Side-chain swaps in a minibinder against a dehydratase

The site on this dehydratase poses two chemical problems at once. Its helices and strands present greasy side chains that call for nonpolar partners, while its loops, one of them rich in glycine and proline, expose backbone groups that need hydrogen bonds when water is displaced. A 94-residue minibinder had to span both kinds of surface. All structures and outcomes here were computed, and nothing was measured at the bench.

Target sequence: MMWYEDIEPGRVSELGSYTFTADDIVGFASQFDPQPFHLSDEAARNSLFGRLAASGWQTASVFMKLNVERIERNKAAYIARGETPPALGPSPGFDNMRWPRPVLAGDTVTYRSTTLSKRLSATRAGWGLFQELNEGFNQNGDKVFEFTANVFAPVRLAGAA

Starting binder: GLSRAEQKKILEALRKVKDDLVEKIKKKEGMSKKAKKTAETATELFDPTLDMAMNVDDYKEDLGIESEEDEQKFFQSAVQWIMLFLLVLPWLLQ

Predicted complex (target, then binder):
């Protein structure tokens, strides 16, 4: 959550990291994506992954958690400066989420967001829109997660009180 | 492709699932104040996105939505985002 005016095209925001332990991988997959190669190393050895691999949905879910935490940090920062935080704008979804490489048991994935552009809304007075590239990289620097989102942000001068 | 009426029915069903999940989170013992706050922040993101999907005509120019195919693609993307969030939120708050 940021006022439109505070959004800076080209800025990279580090979201944080998560280590995909075997226990976490099996725990998630048993509930949400119970494929054999997400449930045991034994099954995974006979798969294209060769090792216990995390569900792609787990990789996306870790991003979502870190993104919510970023929203909370941004809100707290506004309050600490004595400023009113902006209202949350809709996030209209994304172009094709993809997983270029698997996340294996023991991998640590670091997530970042890059602001690509911003513009004022053509139809919603007091709102802008920005495009954000979201990425996850394993400990070897390999990209394991990616999508681009559009996000609405309110204009401070039009609606801030 | 789904009609606007069918799309709205799906979106209202997702809102109901969200409301039920939020109530379960509020009542769940053992969740930290931080975890409950994170769930509330996540649900605050949910309603504006749902409302946008129900009112796509207000957003078409901003999102480059020009055809019925673009509308169906937008609807599917919004539903996928919402469903991913709802399915994994309790796990993320552990």
């Amino acid at each position: 959550m940021m006022w439109y005016e505070d959004i800076e095209p080209g800025r990279v925001s580090e979201l944080g990291s998560y280590t995909f332990t075997a226990d976490d991988i099996v725990g998630f997959a048993s509930q949400f994506d119970p494929q054999p190669f997400h449930l045991s190393d034994e099954a995974a050895r006979n798969s294209l992954f060769g090792r216990l691999a995390a569900s792609g949905w787990q990789t996306a879910s870790v991003f979502m958690k870190l993104n919510v935490e970023r929203i909370e940090r941004n809100k707290a920062a506004y309050i600490a400066r004595g400023e009113t935080p902006p209202a949350l704008g809709p996030s209209p979804g994304f172009d094709n989420m993809r997983w270029p490489r698997p996340v294996l048991a023991g991998d640590t994935v670091t997530y970042r967001s890059t602001t690509l552009s911003k513009r004022l809304s053509a139809t919603r007075a007091g709102w802008g829109l920005f495009q954000e590239l979201n990425e996850g990289f394993n400990q070897n620097g390999d990209k394991v997660f990616e999508f681009t989102a559009n996000v609405f942000a309110p204009v401070r001068l039009a609606g801030a009180a | 492709g789904l009609s606007r009426a069918e799309q709205k029915k799906i979106l209202e069903a997702l809102r109901k699932v969200k409301d039920d999940l939020v109530e379960k989170i509020k009542k769940k013992e053992g969740m930290s104040k931080k975890a409950k706050k994170t769930a509330e922040t996540a649900t605050e993101l949910f309603d504006p996105t749902l409302d946008m999907a129900m009112n796509v005509d207000d957003y078409k120019e901003d999102l480059g939505i020009e055809s019925e195919e673009d509308e169906q693609k937008f609807f599917q993307s919004a539903v996928q985002w919402i469903m991913l969030f709802l399915l994994v939120l309790p796990w993320l708050l552990q």

The binder's second helix lay along the target's Val68, Ile71 and Glu72 and reached the loop around Pro90. Its third helix met the target's Arg119 to Arg124 and Phe152, and its fourth ran from the target's Phe94 toward Trp57, Met64 and Phe32. A script chose the swaps, making each mutant from the running best.

The first mutant was Leu45Ala/Phe85Leu. Leu45, in the second helix, had rested on the target's Ile71, and Phe85, in the fourth, on its Met64. The pair was favored by the calculation and became the running best. Ala45 only grazed the target's Leu88, Leu85 kept the Met64 contact, and the binder's Val88 now reached Met64 too. Smaller side chains may have let the helices settle closer, though neither swap could be credited alone.

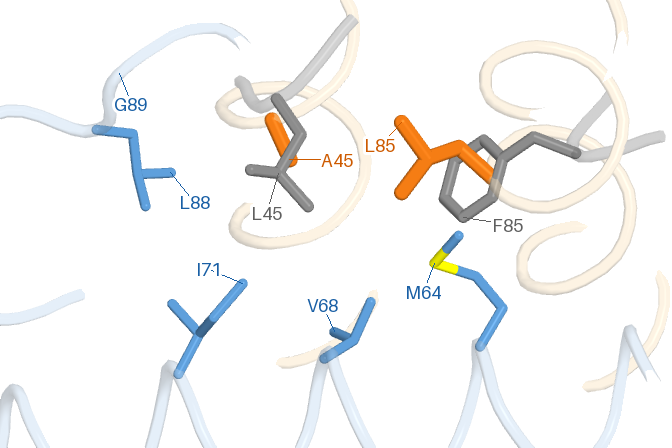
Leu45Ala/Phe85Leu near the target's Met64, Ile71 and Leu88, with old side chains gray, new ones orange and target residues blue. The close-ups each come from a single predicted structure, whose polar contacts are dashed; the discussion ignores those that don't recur across predictions.

In Leu63Phe/Phe74Val/Leu84Phe, the original Leu63 had touched the target's Pro92 and Phe152, Phe74 its Pro92, and Leu84 its Trp57, Ala60 and Met64. Predicted affinity decreased sharply. Both new rings found extra partners, but Val74 had no steady contact and the binder's Leu85 came off Met64. The added bulk may have propped the surfaces apart.

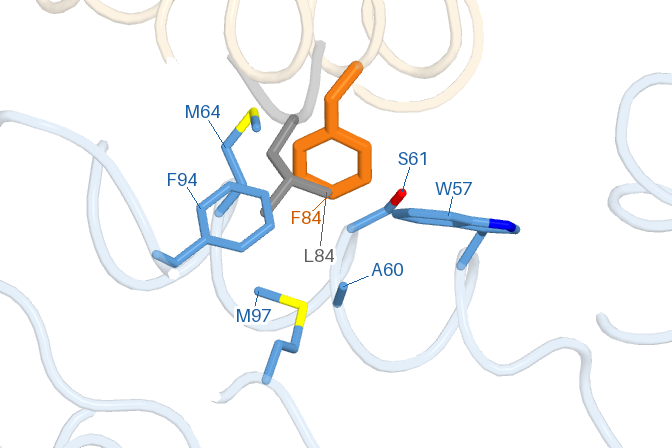
Leu84Phe among the target's Trp57, Ala60, Ser61 and Met64.

Thr41Arg/Leu63Phe/Ser77Asp again replaced Leu63, along with Thr41, which sat against the target's Val68, Ile71 and Glu72, and Ser77, which hydrogen-bonded to the backbone of its Phe94. This mutant ranked far lower. Arg41 formed a salt bridge with Glu72 but left the nonpolar residues and approached the target's like-charged Lys75. Phe63 lost Pro92, and Asp77 lost the backbone bond. The new charge pairing apparently could not cover these costs.

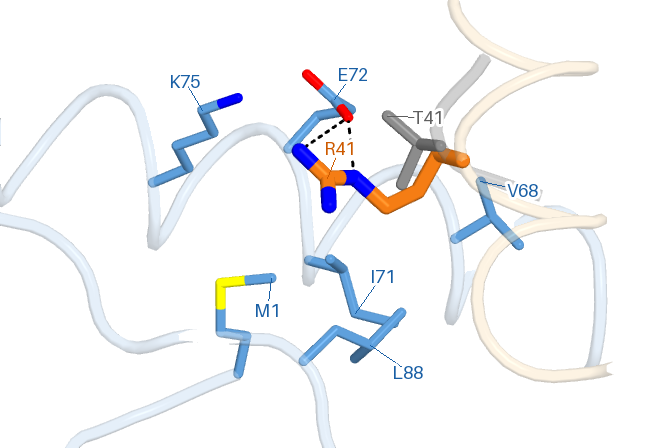
Thr41Arg beside the target's Val68, Ile71, Glu72 and Lys75.

Thr49Tyr/Ser77Phe/Trp91Asp changed two residues bonded to the target's backbone, Thr49 at Ser91 and Ser77 at Phe94, as well as Trp91, which lay on the target's Tyr18, Val62 and Lys65. The calculation strongly disfavored it. Tyr49 leaned on Ser91 and Pro92, Phe77 hardly reached the target, and Asp91 made no lasting contact. Losing the backbone bonds and the nonpolar cover together probably explained the drop.

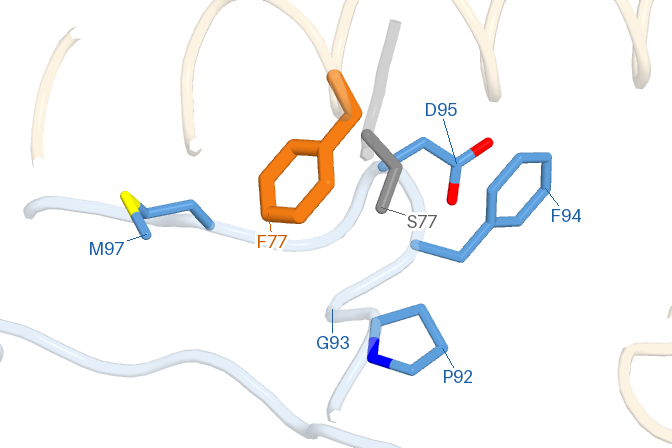
Ser77Phe near the target's Gly93, Phe94 and Asp95.

Glu61Phe/Asp62His altered the third helix. Glu61 had touched the target's Ala122 and Thr123, while Asp62 hydrogen-bonded to its Arg119, Ser121 and Ala122. By the model, the mutant was much less likely to bind. Phe61 kept the same neighbors, and His62 still bonded to Arg119 and Ser121 but no longer to the Ala122 backbone. A compact carboxylate may suit this arginine-flanked loop better, and the mutant had given up both acids.

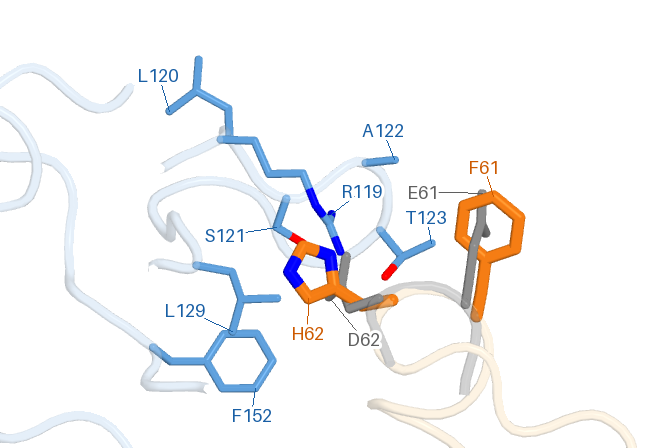
Glu61Phe/Asp62His against the target's Arg119, Ser121, Ala122 and Thr123.

Ser77Lys tested the serine bonded to the target's Phe94 backbone on its own. The ranking stayed about level, and the swap was not kept. Lys77 formed a salt bridge with the target's Asp95 instead, suggesting that one polar interaction could stand in for the other.

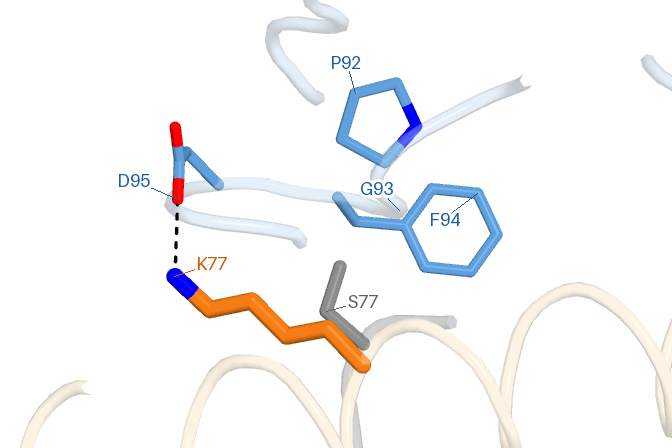
Ser77Lys beside the target's Phe94 and Asp95.

Before Lys34Val/Glu44Ala/Phe74Met, Lys34 had paired with the target's Glu72, Glu44 had brushed its Lys75 and Leu88, and Phe74 had covered its Pro92. The swaps were predicted to impair binding. Val34 had no stable partner, Ala44 just skimmed Leu88, and Met74 scarcely met Pro92. The missing salt bridge and the loss of a ring against proline were both plausible causes.

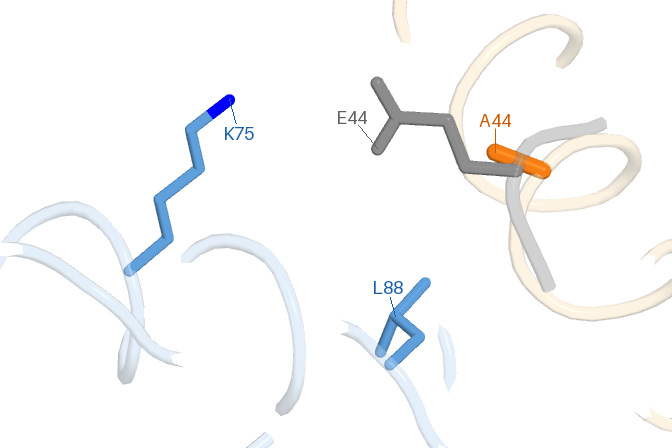
Glu44Ala near the target's Lys75 and Leu88.

Thr49Val/Met52Gln/Leu63Val involved three residues facing the target's proline-rich loop. Thr49 had bonded to the Ser91 backbone, Met52 had lain over Pro90 and Pro92, and Leu63 had met Pro92 and Phe152. The mutant ranked far below the running best. The model could not place it with confidence, so no new contacts could be read. Removing a hydroxyl while making the proline cover more polar and shorter may have undone the fit.

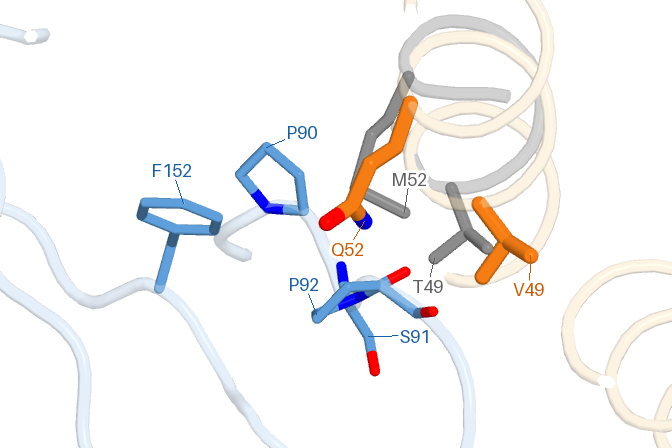
Thr49Val/Met52Gln with the target's Pro90, Ser91, Pro92 and Phe152.

Next came Lys34Leu/Met52Tyr/Leu84Ala, replacing the lysine paired with the target's Glu72, the methionine on its loop prolines, and the leucine on its Trp57, Ala60 and Met64. Predicted affinity decreased steeply. Leu34 lost hold of the target and Ala84 fell short of Trp57. Tyr52 added Phe152, but the binder's Thr49 lost its backbone bond and Leu63 left Phe152, so the rigid ring may have displaced its neighbors.

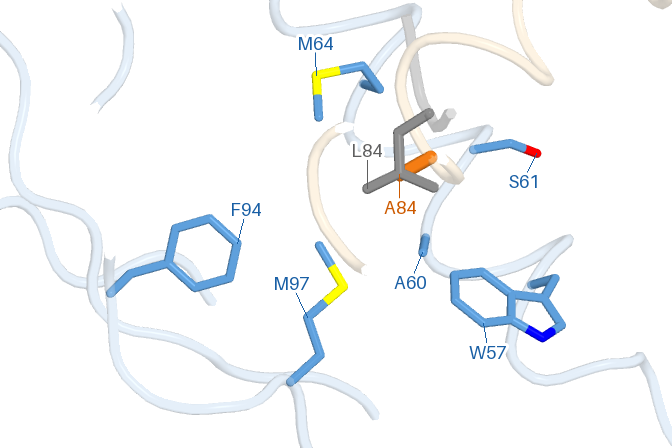
Leu84Ala facing the target's Trp57, Ala60 and Met64.

Ala42Phe enlarged a second-helix residue that sat against the target's Val68. The calculation disfavored it. Despite its size, Phe42 made no consistent contact with the target. The space by Val68 probably fitted a methyl group and forced a ring to turn away.

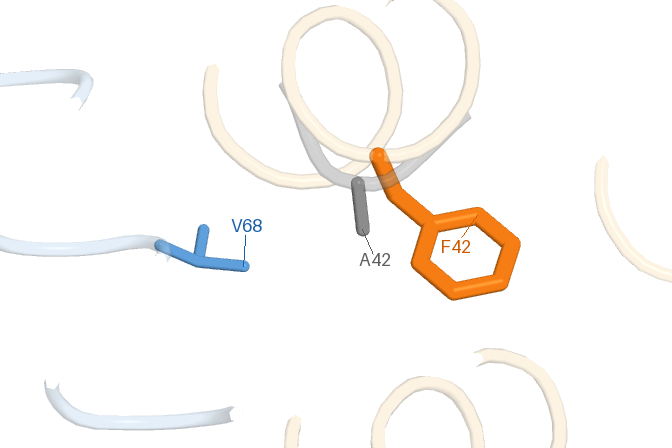
Ala42Phe next to the target's Val68.

Ala45Glu lengthened a side chain that had only grazed the target's Leu88. Predicted affinity was essentially unchanged, and alanine stayed. Glu45 did lie against Leu88, and the binder's Glu44 bonded to that residue's backbone, but these contacts brought no net gain. The position seemed open enough to tolerate a charge.

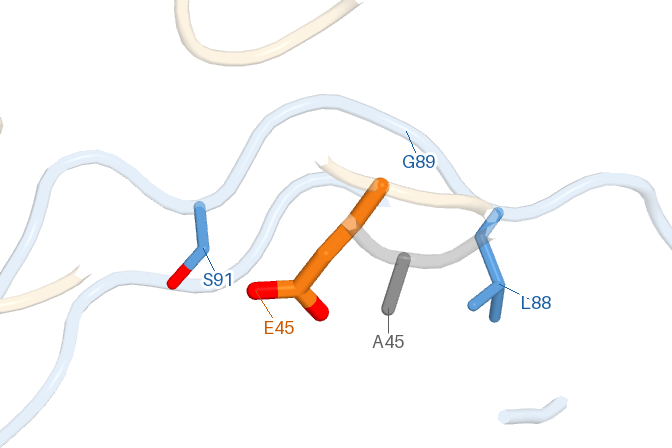
Ala45Glu by the target's Leu88, Gly89 and Ser91.

Thr49Asp replaced the threonine bonded to the target's Ser91 backbone. The model found this mutant more likely to bind, and it became the running best. Asp49 kept the bond and also touched the target's Pro92. A carboxylate is a strong acceptor for a backbone NH, which could explain the gain. Tyrosine and valine, tried here in poorer mutants, offered no such short polar group.

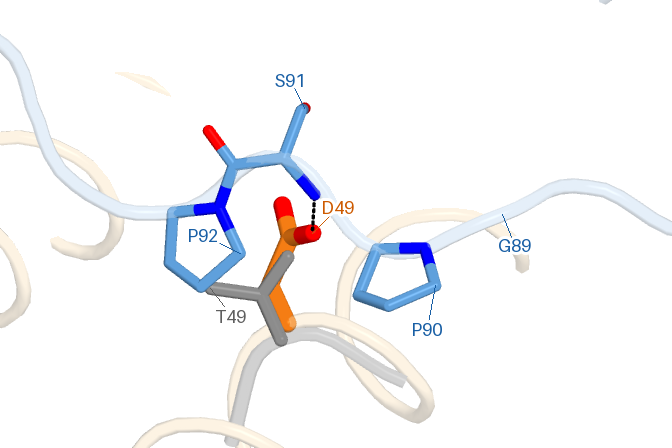
Thr49Asp at the target's Pro90, Ser91 and Pro92.

In Tyr59Pro/Leu63Asp/Leu84Phe, the outgoing Tyr59 had lain on the target's Pro90, Arg124 and Phe152, Leu63 on its Asn150 and Phe152, and Leu84 on the helix bearing Trp57 and Met64. The combination was predicted to impair binding severely. No reliable bound arrangement emerged. Proline could have disturbed the third helix, and aspartate put a charge where a nonpolar group had met Phe152, but the blame could not be divided.

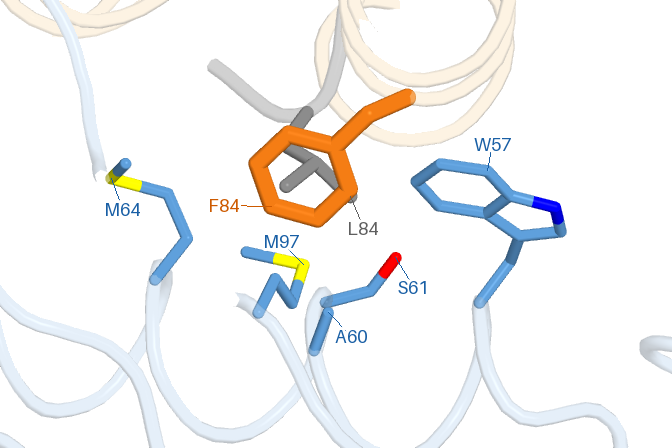
Leu84Phe with the target's Trp57, Ala60, Ser61 and Met64.

Glu44Phe/Ala78Tyr/Leu85Met changed Glu44, in light contact with the target's Lys75 and Leu88, Ala78, just reaching its Pro92 and Gly93, and Leu85, on its Met64. It ranked much lower. Met85 stayed on Met64, yet neither new ring found a steady partner, and the binder's Asp49 slipped off Pro92. Tyrosine may have been too large to sit so near the loop backbone.

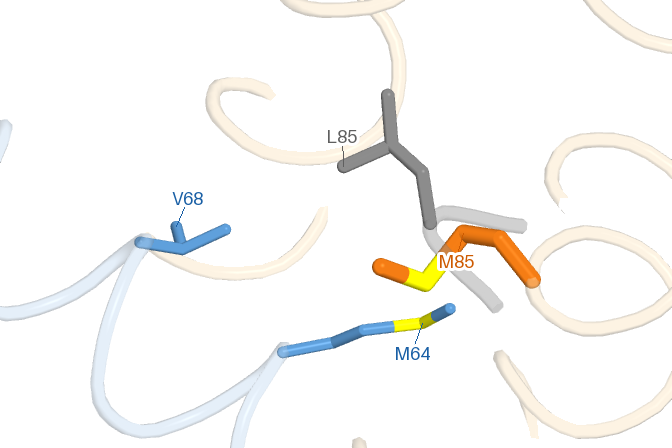
Leu85Met near the target's Met64 and Val68.

Ala45Leu/Pro48Leu/Trp91Met followed. Ala45 had skimmed the target's Leu88, Pro48 had rested on its Pro90, and Trp91 had covered its Tyr18, Val62 and Lys65. Predicted affinity increased, and all three swaps entered the running best. Both leucines settled on Leu88, while Met91 lay along the target's Ser61, Val62 and Lys65. A nonpolar cluster on Leu88, a helix relieved of proline, or the flexible methionine could each have helped. Leucine's return to position 45 suggested that the earlier gain need not have come from alanine.

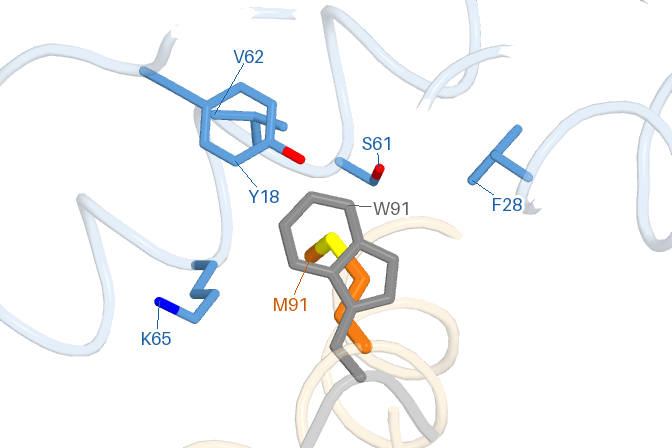
Trp91Met among the target's Tyr18, Ser61, Val62 and Lys65.

Glu44Ala/Leu45Tyr replaced two residues that now both leaned on the target's Leu88. The calculation had no real preference, and the running best stood. Ala44 largely withdrew, and Tyr45 turned to the target's Ile71, apparently trading one nonpolar partner for another. This also made Glu44Ala a less likely culprit in its earlier mutant.

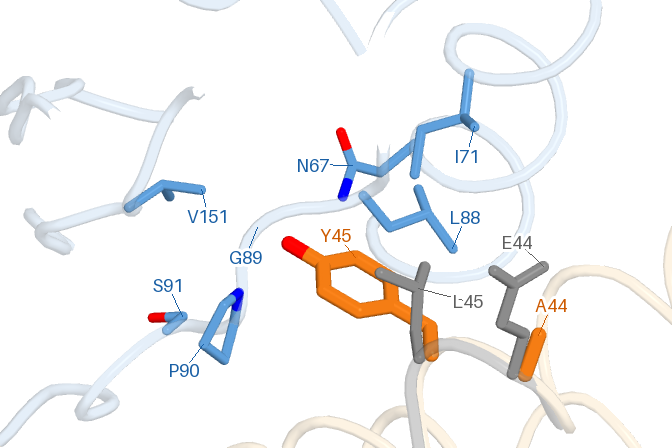
Glu44Ala/Leu45Tyr near the target's Ile71 and Leu88.

In Lys37Leu/Asp58Glu/Leu84Ala, Lys37 had lain against the target's Glu72, Asp58 had brushed its Thr123 and Arg124, and Leu84 had touched its Trp57, Ala60, Met64 and Phe94. The mutant ranked about the same and was set aside. Leu37 and Glu58 stayed near the old partners, while Ala84 kept only Ala60 and Met64. The contacts did not explain why this cost so little, but it hinted that the earlier Leu84Ala mutant had suffered mainly from its other swaps.

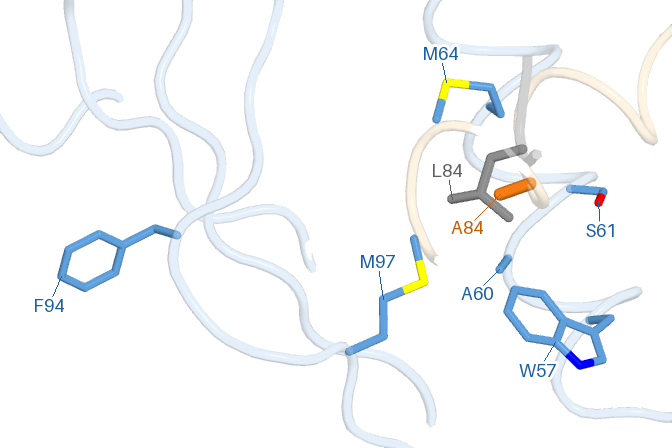
Leu84Ala with the target's Trp57, Ala60, Met64 and Phe94.

Leu45Pro/Glu61Lys changed the leucine on the target's Leu88 and the glutamate on its Thr123. By the model, binding became far less likely. Both new residues kept those partners, so the contacts offered little explanation. Proline may have bent the second helix, or lysine may have been repelled by the target's nearby Arg119 and Arg124.

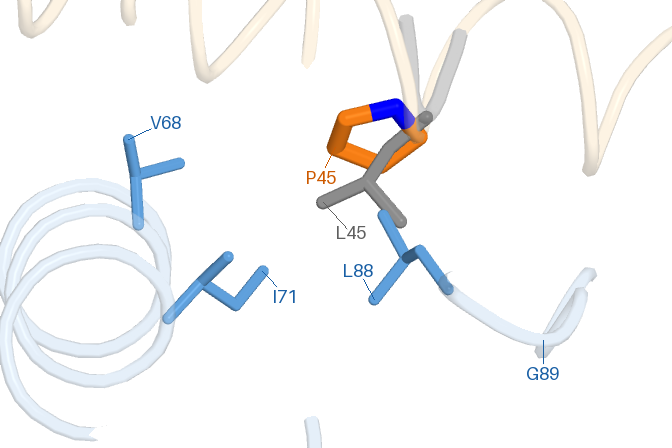
Leu45Pro near the target's Ile71, Leu88 and Gly89.

The best design overall was the one reached with Ala45Leu/Pro48Leu/Trp91Met. It ranked far higher than the start, with a confidently predicted interface, and its net swaps were Pro48Leu/Thr49Asp/Phe85Leu/Trp91Met.

Final binder: GLSRAEQKKILEALRKVKDDLVEKIKKKEGMSKKAKKTAETATELFDLDLDMAMNVDDYKEDLGIESEEDEQKFFQSAVQWIMLLLLVLPMLLQ

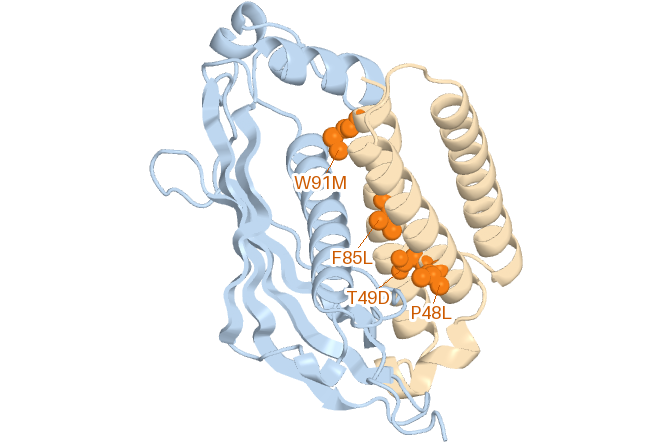
The whole final complex, with the target pale blue, the binder pale orange and the side chains that differ from the start as orange spheres.

For this target, the predictions favored short polar groups facing loop backbone, with nonpolar side chains around them. The clearest single gain was the binder's Asp49 at the target's Ser91. The binder's Asp62 held the target's Arg119 to Thr123, and its Ser77 and Gln80 bonded to the Phe94 backbone, although lysine served equally at 77. Met52, Tyr59, Leu63 and Phe74 of the binder covered the target's Pro90, Pro92, Arg124 and Phe152. Every mutant altering one of these four ranked lower, though always with other swaps present.

On the target's helices, the favored binder had small residues at 38, 41 and 42 against Val68, Trp81 and Leu85 against Met64, and Met91 along Val62 and Lys65. Its leucines at 45 and 48 suited the target's Leu88. Position 45 also tolerated alanine, glutamate and tyrosine, and 84 could tolerate alanine. The predictions argued against a ring at 42 and, less directly, against rings at 63, 78 and 84, proline at 45 or 59, and loss of the acids at 61 and 62. Extra contacts alone did not reliably raise predicted affinity.